# Side chains at the interface of a minibinder and a helicase

The target is a helicase, possibly a single domain of it: MDEKMLTLKQESEIKEKALKLKEEKKLRKVYPMAVFGDTDCGEKEVYVAYMGEPTFPQFSKFMAASKKDEVMAMRTLARDCFLDGDRELVDNDSLFLFGLMGQLSELITTRQSVLVN

The starting design is a 94-residue minibinder: SLASGDDQAEFRRAVRLFQKIRQGRMPPAEMTAHLETLSPRSAADTLLALLSARILRTGDPRARAFRRRVRRLARAGGSQEEFIALYAEIARAL

Predicted complex (target, then binder):
């Protein structure tokens, strides 16, 4: 399997925009998330969504909703946290949603440690 | 406060499930049972994630064709049962 990677230019542009969003919105952190498209079907090479950290109410809503329908709960969370970028990722892209689950798991673990303190 | 330890364990179980689906490692009977718990939109999302991951991994034109069919069915307001039937075709072909 061929593993796709961002070019140095793509990475630099994404980091620059994430920094601008962080400063503009006075956020602690902005999480750019990239998905490679199927260019053989006319899709863009790279799609990027810039995501904010879930607030406690957003996370609480997600956990409650996930008991009924985990996929719909994730879509709602993605829309709640979306700051800028390719909105079709949060509206329509299913692979992005399934990838977001892994990233969200990491954030929950880190947040749990900090909140105890 | 954050979710309880039981909620955290349940969430991690869901994450592993989504990864298994994305990797194409879920047995057809198990996938069918899972799809039966989902709304039509969530069933469509699940099939699209599975197919998109396979397309990116392999470039398989059959997976692209099935993805178009899933998208068409979703636009037409397809039922959970129709998505399960389409999954059965996908599982036999791929």
């Amino acid at each position: 399997m061929d593993e796709k990677m961002l070019t140095l230019k793509q990475e630099s542009e994404i980091k620059e925009k994430a920094l601008k969003l962080k400063e503009e919105k006075k956020l602690r952190k902005v999480y750019p998330m990239a998905v490679f498209g199927d260019t053989d079907c006319g899709e863009k090479e790279v799609y990027v969504a810039y995501m904010g950290e879930p607030t406690f109410p957003q996370f609480s809503k997600f956990m409650a909703a996930s008991k009924k329908d985990e996929v719909m709960a994730m879509r709602t969370l993605a829309r709640d946290c979306f700051l800028d970028g390719d909105r079709e990722l949060v509206d329509n892209d299913s692979l992005f949603l399934f990838g977001l689950m892994g990233q969200l798991s990491e954030l929950i673990t880190t947040r749990q440690s900090v909140l105890v303190n | 406060s954050l979710a309880s330890g039981d909620d955290q364990a349940e969430f991690r179980r869901a994450v592993r499930l989504f990864q298994k689906i994305r990797q194409g490692r879920m047995p057809p009977a198990e996938m069918t049972a899972h799809l039966e718990t989902l709304s039509p939109r969530s069933a469509a999302d699940t099939l699209l994630a599975l197919l998109s991951a396979r397309i990116l991994r392999t470039g398989d034109p059959r997976a692209r064709a099935f993805r178009r069919r899933v998208r068409r069915l979703a636009r037409a307001g397809g039922s959970q049962e129709e998505f399960i039937a389409l999954y059965a075709e996908i599982a036999r072909a791929l």

The site is mostly helical. The binder's N-terminal loop and first helix lie along a hydrophobic stretch that includes the target's Phe56, Phe59, Phe62, Met101 and Ile108. Its third helix crosses the target's Val71, Ser94, Leu95 and Phe98, while arginines in its fourth helix face the target's acidic Asp38, Asp40 and Glu43.

All structures and outcomes here are computed predictions, with no affinity measurements behind them. Each trial is compared with the reference, the best design up to that point. Substitutions are always in the binder, and target residues are identified as such.

## The N-terminal loop and the contact helices

What does Leu2Glu/Ala49Tyr do? Leu2, in the N-terminal loop, touches the target's Phe56, Phe59 and Arg111, and Ala49, in helix 3, sits against the target's Ser94 and Phe98. The pair is predicted to bind worse, and the variant cannot be placed reliably on the target. Tyrosine may be too bulky for an alanine's space, but this trial alone cannot separate the two substitutions.

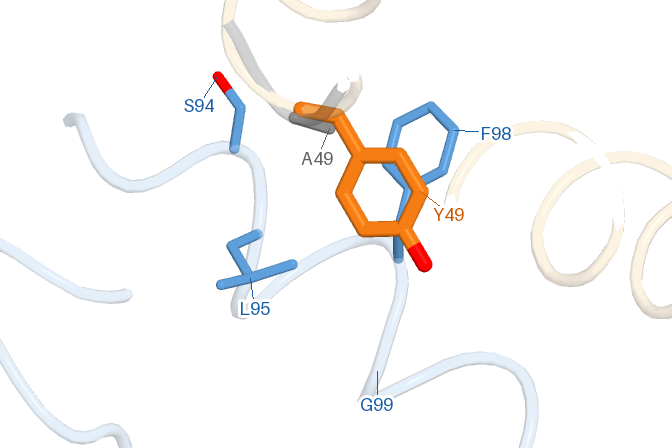
Ala49Tyr, overlaid on the reference pose, with the old side chain in gray, the new one in orange and target residues Ser94, Leu95, Phe98 and Gly99 in blue. Only one of the repeated predictions is pictured each time, with dashes for its possible hydrogen bonds; the text follows the consensus of the predictions, so the two can differ.

How does Phe18His fare? Phe18, in helix 1, contacts the target's Glu70, Val71, Phe98 and Met101. Predicted binding is essentially unchanged, so the reference stays. Histidine loses the target's Val71, keeps its Phe98 and Met101, and hydrogen-bonds to its Glu70, plausibly trading some hydrophobic contact for a polar one.

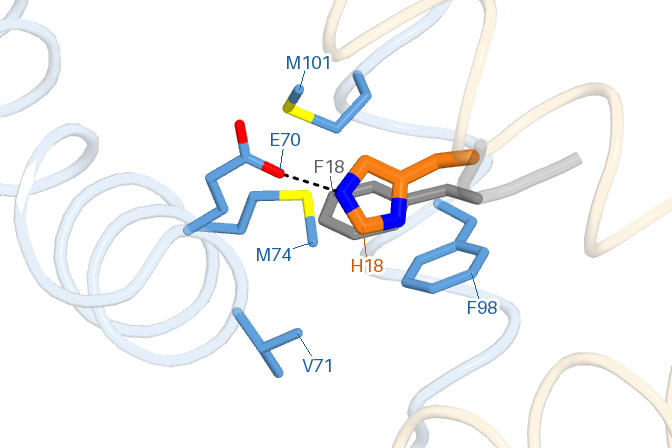
Phe18His among the target's Glu70, Val71, Phe98 and Met101.

What follows from Leu2Trp/Arg64Asn? Leu2 lies against the target's Phe56, Phe59 and Arg111, while Arg64, in helix 4, forms salt bridges with the target's Asp38 and Asp40 and touches its Cys41. The variant is level with the reference in silico and is not kept. Trp2 meets the target's Pro54, Thr55, Phe56 and Arg111, and Leu56 reaches the target's Leu95. Asn64 has no lasting partner, and the salt bridges of Arg67 and Arg71 also disappear. Gains may offset losses, or neither position may matter much.

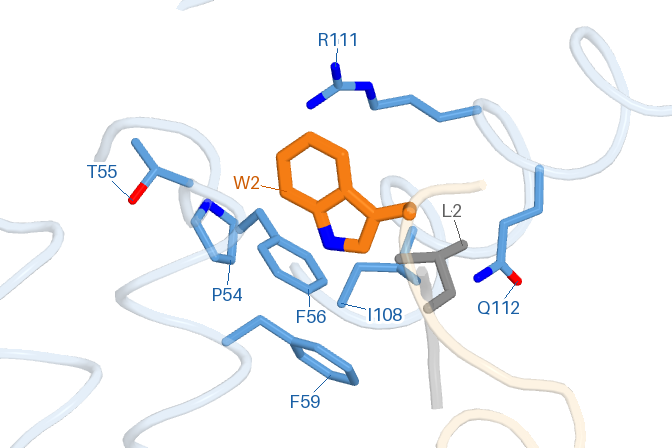
Leu2Trp near the target's Pro54, Thr55, Phe56 and Arg111.

What happens with Ser42Arg? Ser42, in helix 3, hydrogen-bonds to the target's Asp69 and rests against its Val71. The substitution is expected to reduce affinity sharply, and no dependable binding geometry emerges. Although arginine could in principle pair with aspartate, its long side chain probably cannot fit where serine does.

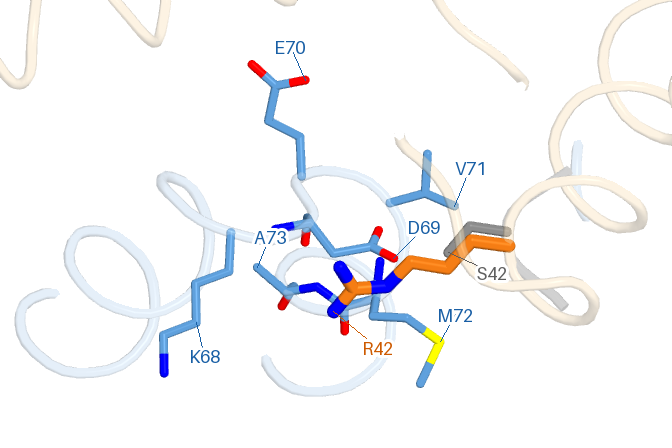
Ser42Arg, overlaid on the reference pose, beside the target's Asp69, Val71 and Met72.

What is the effect of Ser1Glu? Ser1 only grazes the target's Phe56. The substitution is computed to be neutral and is left behind. Glutamate makes the same marginal contact, as might be expected at an exposed chain end.

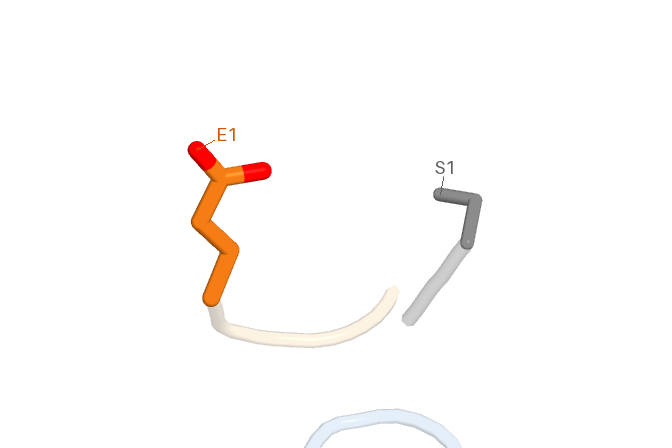
Ser1Glu, with the earlier binder overlaid on the new pose and no target residue near enough to draw.

How does Arg22Tyr compare? Arg22, in helix 1, leans on the target's Leu95. This variant underperforms in silico, and its placement is too uncertain for contacts to explain why. A rigid ring may be less able than a flexible arginine to follow this surface.

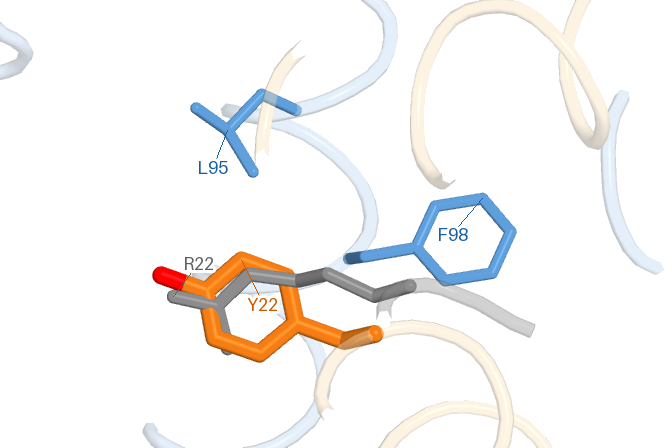
Arg22Tyr beside the target's Leu95 and Phe98.

What does Leu2Glu do alone? It removes the leucine that touches the target's Phe56, Phe59 and Arg111. Predicted binding holds steady, and the reference is retained. Glu2 makes no persistent contact, so the leucine's packing seems dispensable. This points to Ala49Tyr as the likely liability in the first trial.

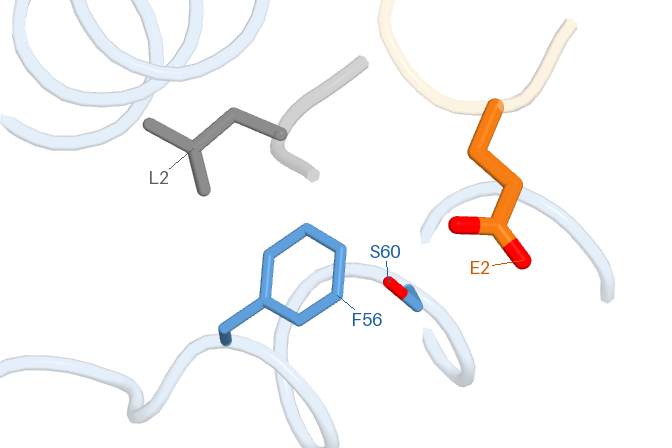
Leu2Glu near the target's Phe56 and Ser60, with the earlier binder overlaid on the new pose.

What about Ala49Met? Ala49 lies directly against the target's Ser94 and Phe98. The substitution is computed to be strongly unfavorable, leaving no trustworthy model of the complex. Helix 3 probably passes too close to the target here for a long side chain, even a flexible one.

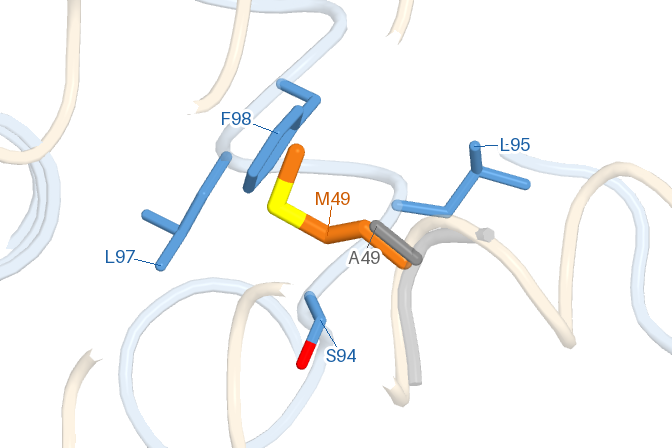
Ala49Met, overlaid on the reference pose, with the target's Ser94, Leu95, Leu97 and Phe98.

## Around the target's Phe56, Phe59 and Phe62

How does Ala14Ile fare? Ala14, in helix 1, only just reaches the target's Glu70 and Met101. The variant is predicted to bind far better and becomes the reference. Ile14 settles against the target's Phe62 and Glu70, while Leu2 loses touch with the target's Phe56. The branched hydrophobic side chain probably fills space that alanine leaves empty.

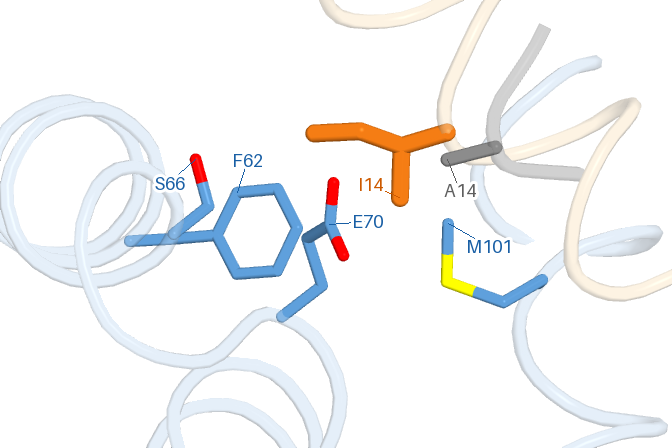
Ala14Ile among the target's Phe62, Ser66, Glu70 and Met101.

What does Ala3Ile do? In the new reference, Ala3 of the N-terminal loop has no consistent contact with the target. The substitution is expected to enhance affinity and is carried forward. Ile3 lies against the target's Phe56 and Phe59, and its backbone hydrogen-bonds to the target's Gln112. Covering these aromatic rings may help anchor the loop.

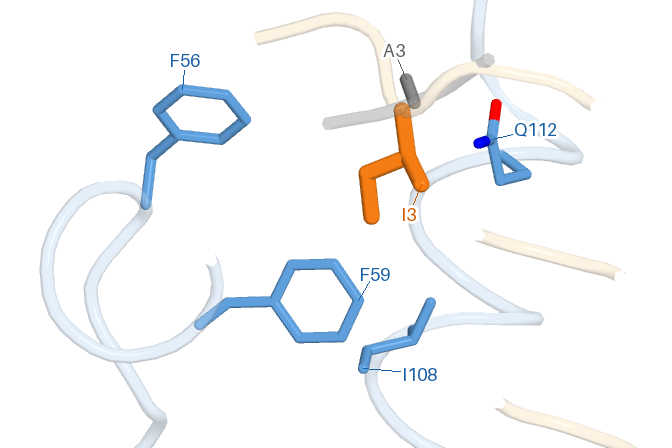
Ala3Ile with the target's Phe56, Phe59, Ile108 and Gln112.

## Around the target's Val71, Ser94 and Phe98

What follows from His34Phe/Leu48Asp? His34, in helix 2, brushes the target's Glu70, and Leu48, in helix 3, hardly meets the target's Ser94. The pair outperforms the reference in silico, and both substitutions are kept. Phe34 contacts the target's Val71. Asp48 and the backbone of Ala49 hydrogen-bond to the target's Ser94, while Asp45 gives up its contacts with both of those target residues. Each new side chain seems well matched to its partner, but neither can be credited alone.

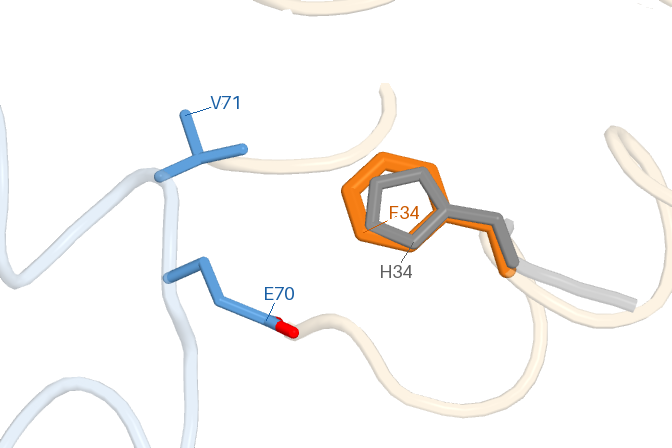
His34Phe beside the target's Glu70 and Val71.

How does Ser1Val/Ala49Leu compare? Ser1 skims the target's Phe56, and Ala49 sits against the target's Ser94 and Phe98, with a backbone hydrogen bond to the serine. This variant is predicted to bind far worse. Val1 engages the target's Phe56, Leu49 adds the target's Leu95, and Gln19 reaches the target's Phe98. However, Phe11, Phe18 and Ile21 lose the target's Met63, Glu70 and Phe98, respectively. Bulk at position 49 may wedge helix 1 out of place, which would fit the earlier trials there, although Val1 is not tested alone.

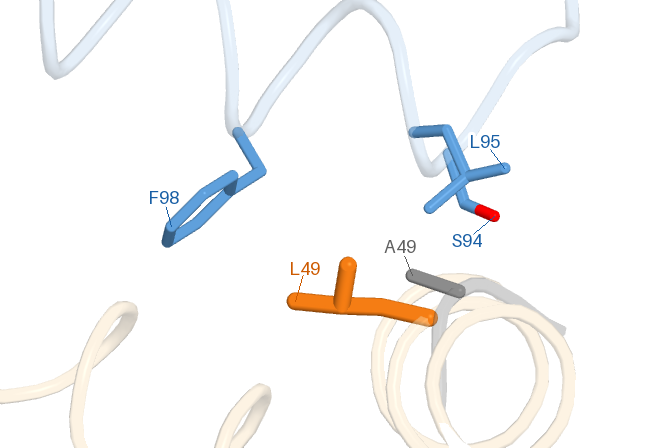
Ala49Leu with the target's Ser94, Leu95 and Phe98.

What is the effect of Phe18Tyr? Phe18 is now surrounded by the target's Glu70, Val71, Met74, Phe98 and Met101. The added hydroxyl is computed to be highly unfavorable. Tyr18 hydrogen-bonds to the backbone of the target's Glu70 but loses the target's Val71. Ile14 also parts from the target's Met101, and Leu56 from the target's Leu95. Since histidine is tolerated in the starting design, extra length is a likelier cause than polarity alone.

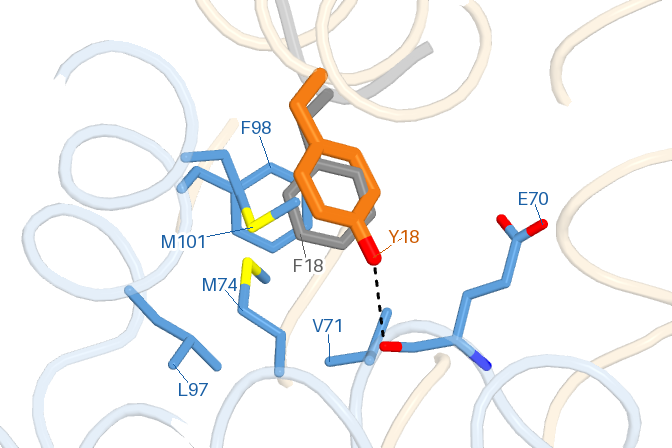
Phe18Tyr among the target's Glu70, Val71, Met74, Phe98 and Met101.

## Helix 1 and its neighbors

What happens with Ile3Met/Glu10Arg? In this reference, Ile3 touches the target's Phe56, Phe59 and Ile108, and Glu10, in helix 1, touches the target's Met63. Expected affinity changes little, and neither substitution is kept. Met3 contacts the target's Phe59, Ile108 and Gln112. Arg10 lies along the target's Met63 and Lys67 and hydrogen-bonds to its Ser66, while Arg13 loses a salt bridge to the target's Glu70. These exchanges may roughly cancel.

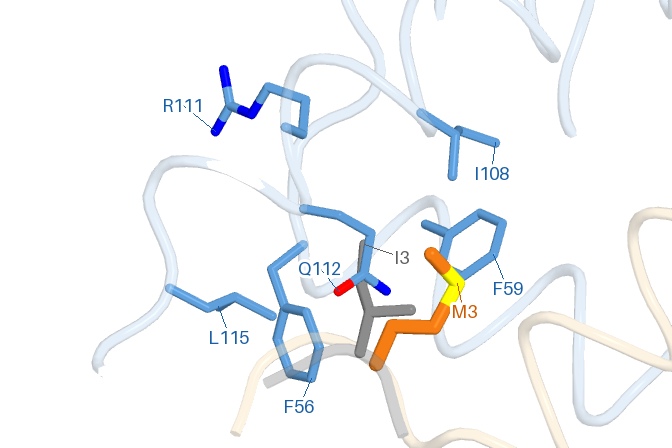
Ile3Met, from the paired substitution, near the target's Phe56, Phe59, Ile108 and Gln112.

What does Ile3Met do alone? It again replaces the isoleucine lying on the target's Phe56, Phe59 and Ile108. The variant matches the reference in silico, so Ile3 stays. Met3 makes only glancing contact with the target's Phe56, Ile108 and Gln112, and the contacts do not explain why this looser fit is tolerated.

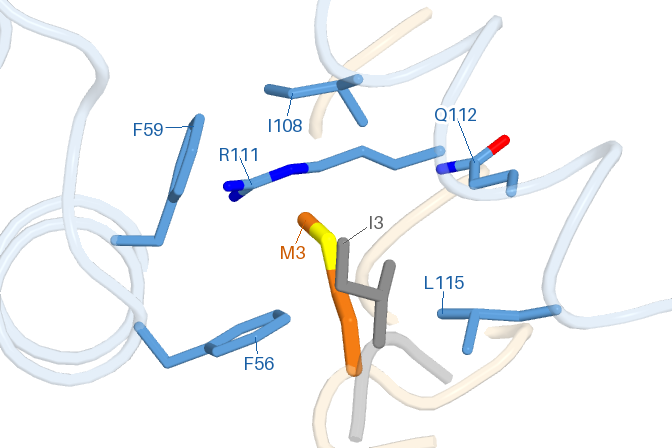
Ile3Met alone, near the target's Phe56, Phe59, Ile108 and Gln112.

How does Phe18Trp/Ser52Tyr fare? Phe18 sits among the target's Glu70, Val71, Met74, Phe98 and Met101, and Ser52, in helix 3, touches the target's Leu95. The pair underperforms in silico by a wide margin. Trp18 keeps the same neighbors. Tyr52 contacts the target's Asp38 and Leu95 and hydrogen-bonds to the target's backbone at Phe36 and Asp38, while Leu56 loses the target's Leu95. These contacts do not account for so large a drop, though either enlarged side chain could crowd the interface.

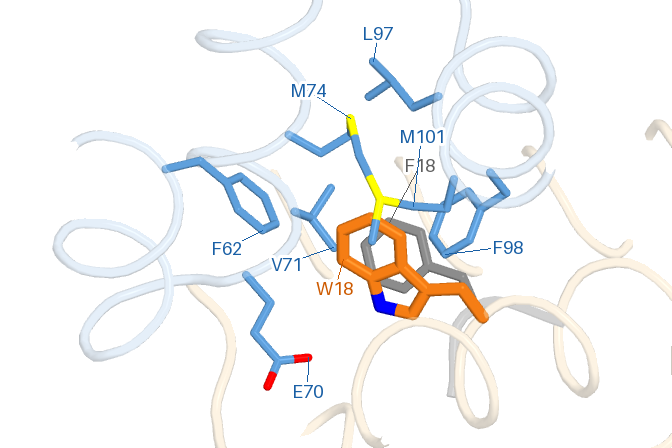
Phe18Trp among the target's Glu70, Val71, Met74, Phe98 and Met101.

What about Arg12Ala? Arg12, in helix 1, hydrogen-bonds to the target's Thr109 in the starting design but has no stable partner in the reference. The substitution is computed to be neutral and is not adopted. Ala12 also stays clear of the target, suggesting that this position contributes little.

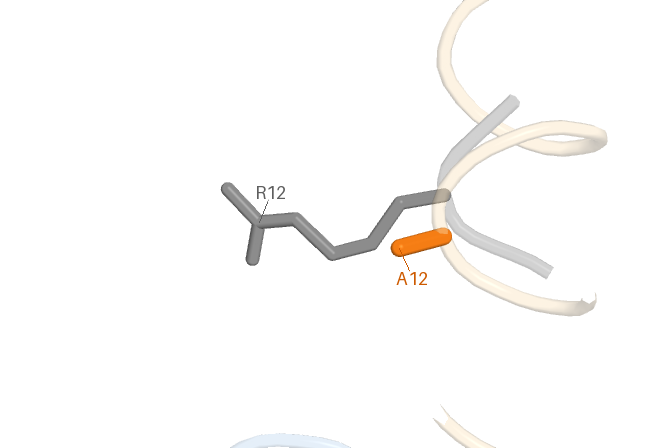
Arg12Ala, with no target residue near enough to draw.

## The whole interface

The best design carries Ala3Ile/Ala14Ile/His34Phe/Leu48Asp. It is predicted to bind far better than the start, and its interface is modelled with confidence.

Its sequence is: SLISGDDQAEFRRIVRLFQKIRQGRMPPAEMTAFLETLSPRSAADTLDALLSARILRTGDPRARAFRRRVRRLARAGGSQEEFIALYAEIARAL

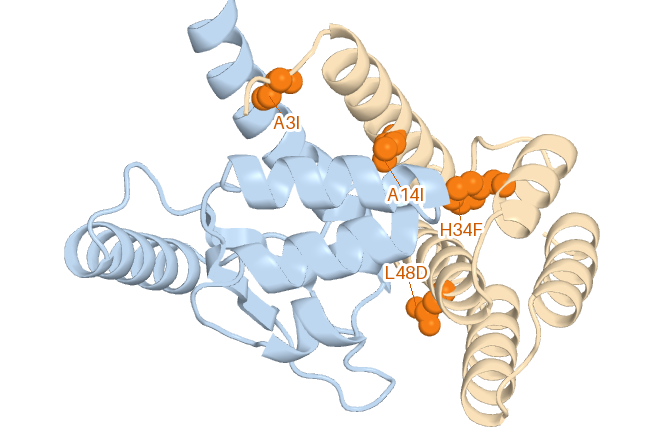
The final complex, with the target in pale blue, the binder in pale orange and the side chains that differ from the start as orange spheres.

What does this target want from a binder? The predictions favor a hydrophobic face on helix 1, where Phe11, Ile14, Val15, Phe18 and Ile21 cover the surface around the target's Phe62, Phe98 and Met101. Isoleucine at position 14 gives the largest predicted gain of any trial. In the adjoining loop, position 3 favors isoleucine over alanine, with methionine doing about as well as isoleucine. Phe34 and Asp48 are favored as a pair, offering a nonpolar ring to the target's Val71 and a hydrogen-bond acceptor to its Ser94.

Positions 1, 2 and 12 appear permissive, and the helix 4 salt bridges can be lost without predicted cost, at least alongside Leu2Trp. Where the chains approach closely, the predictions favor a small hydrogen-bonding serine at 42, alanine at 49 and a ring no larger than phenylalanine at 18, along with arginine over tyrosine at 22. They argue against extra bulk at those snug positions, even when it brings new contacts or hydrogen bonds.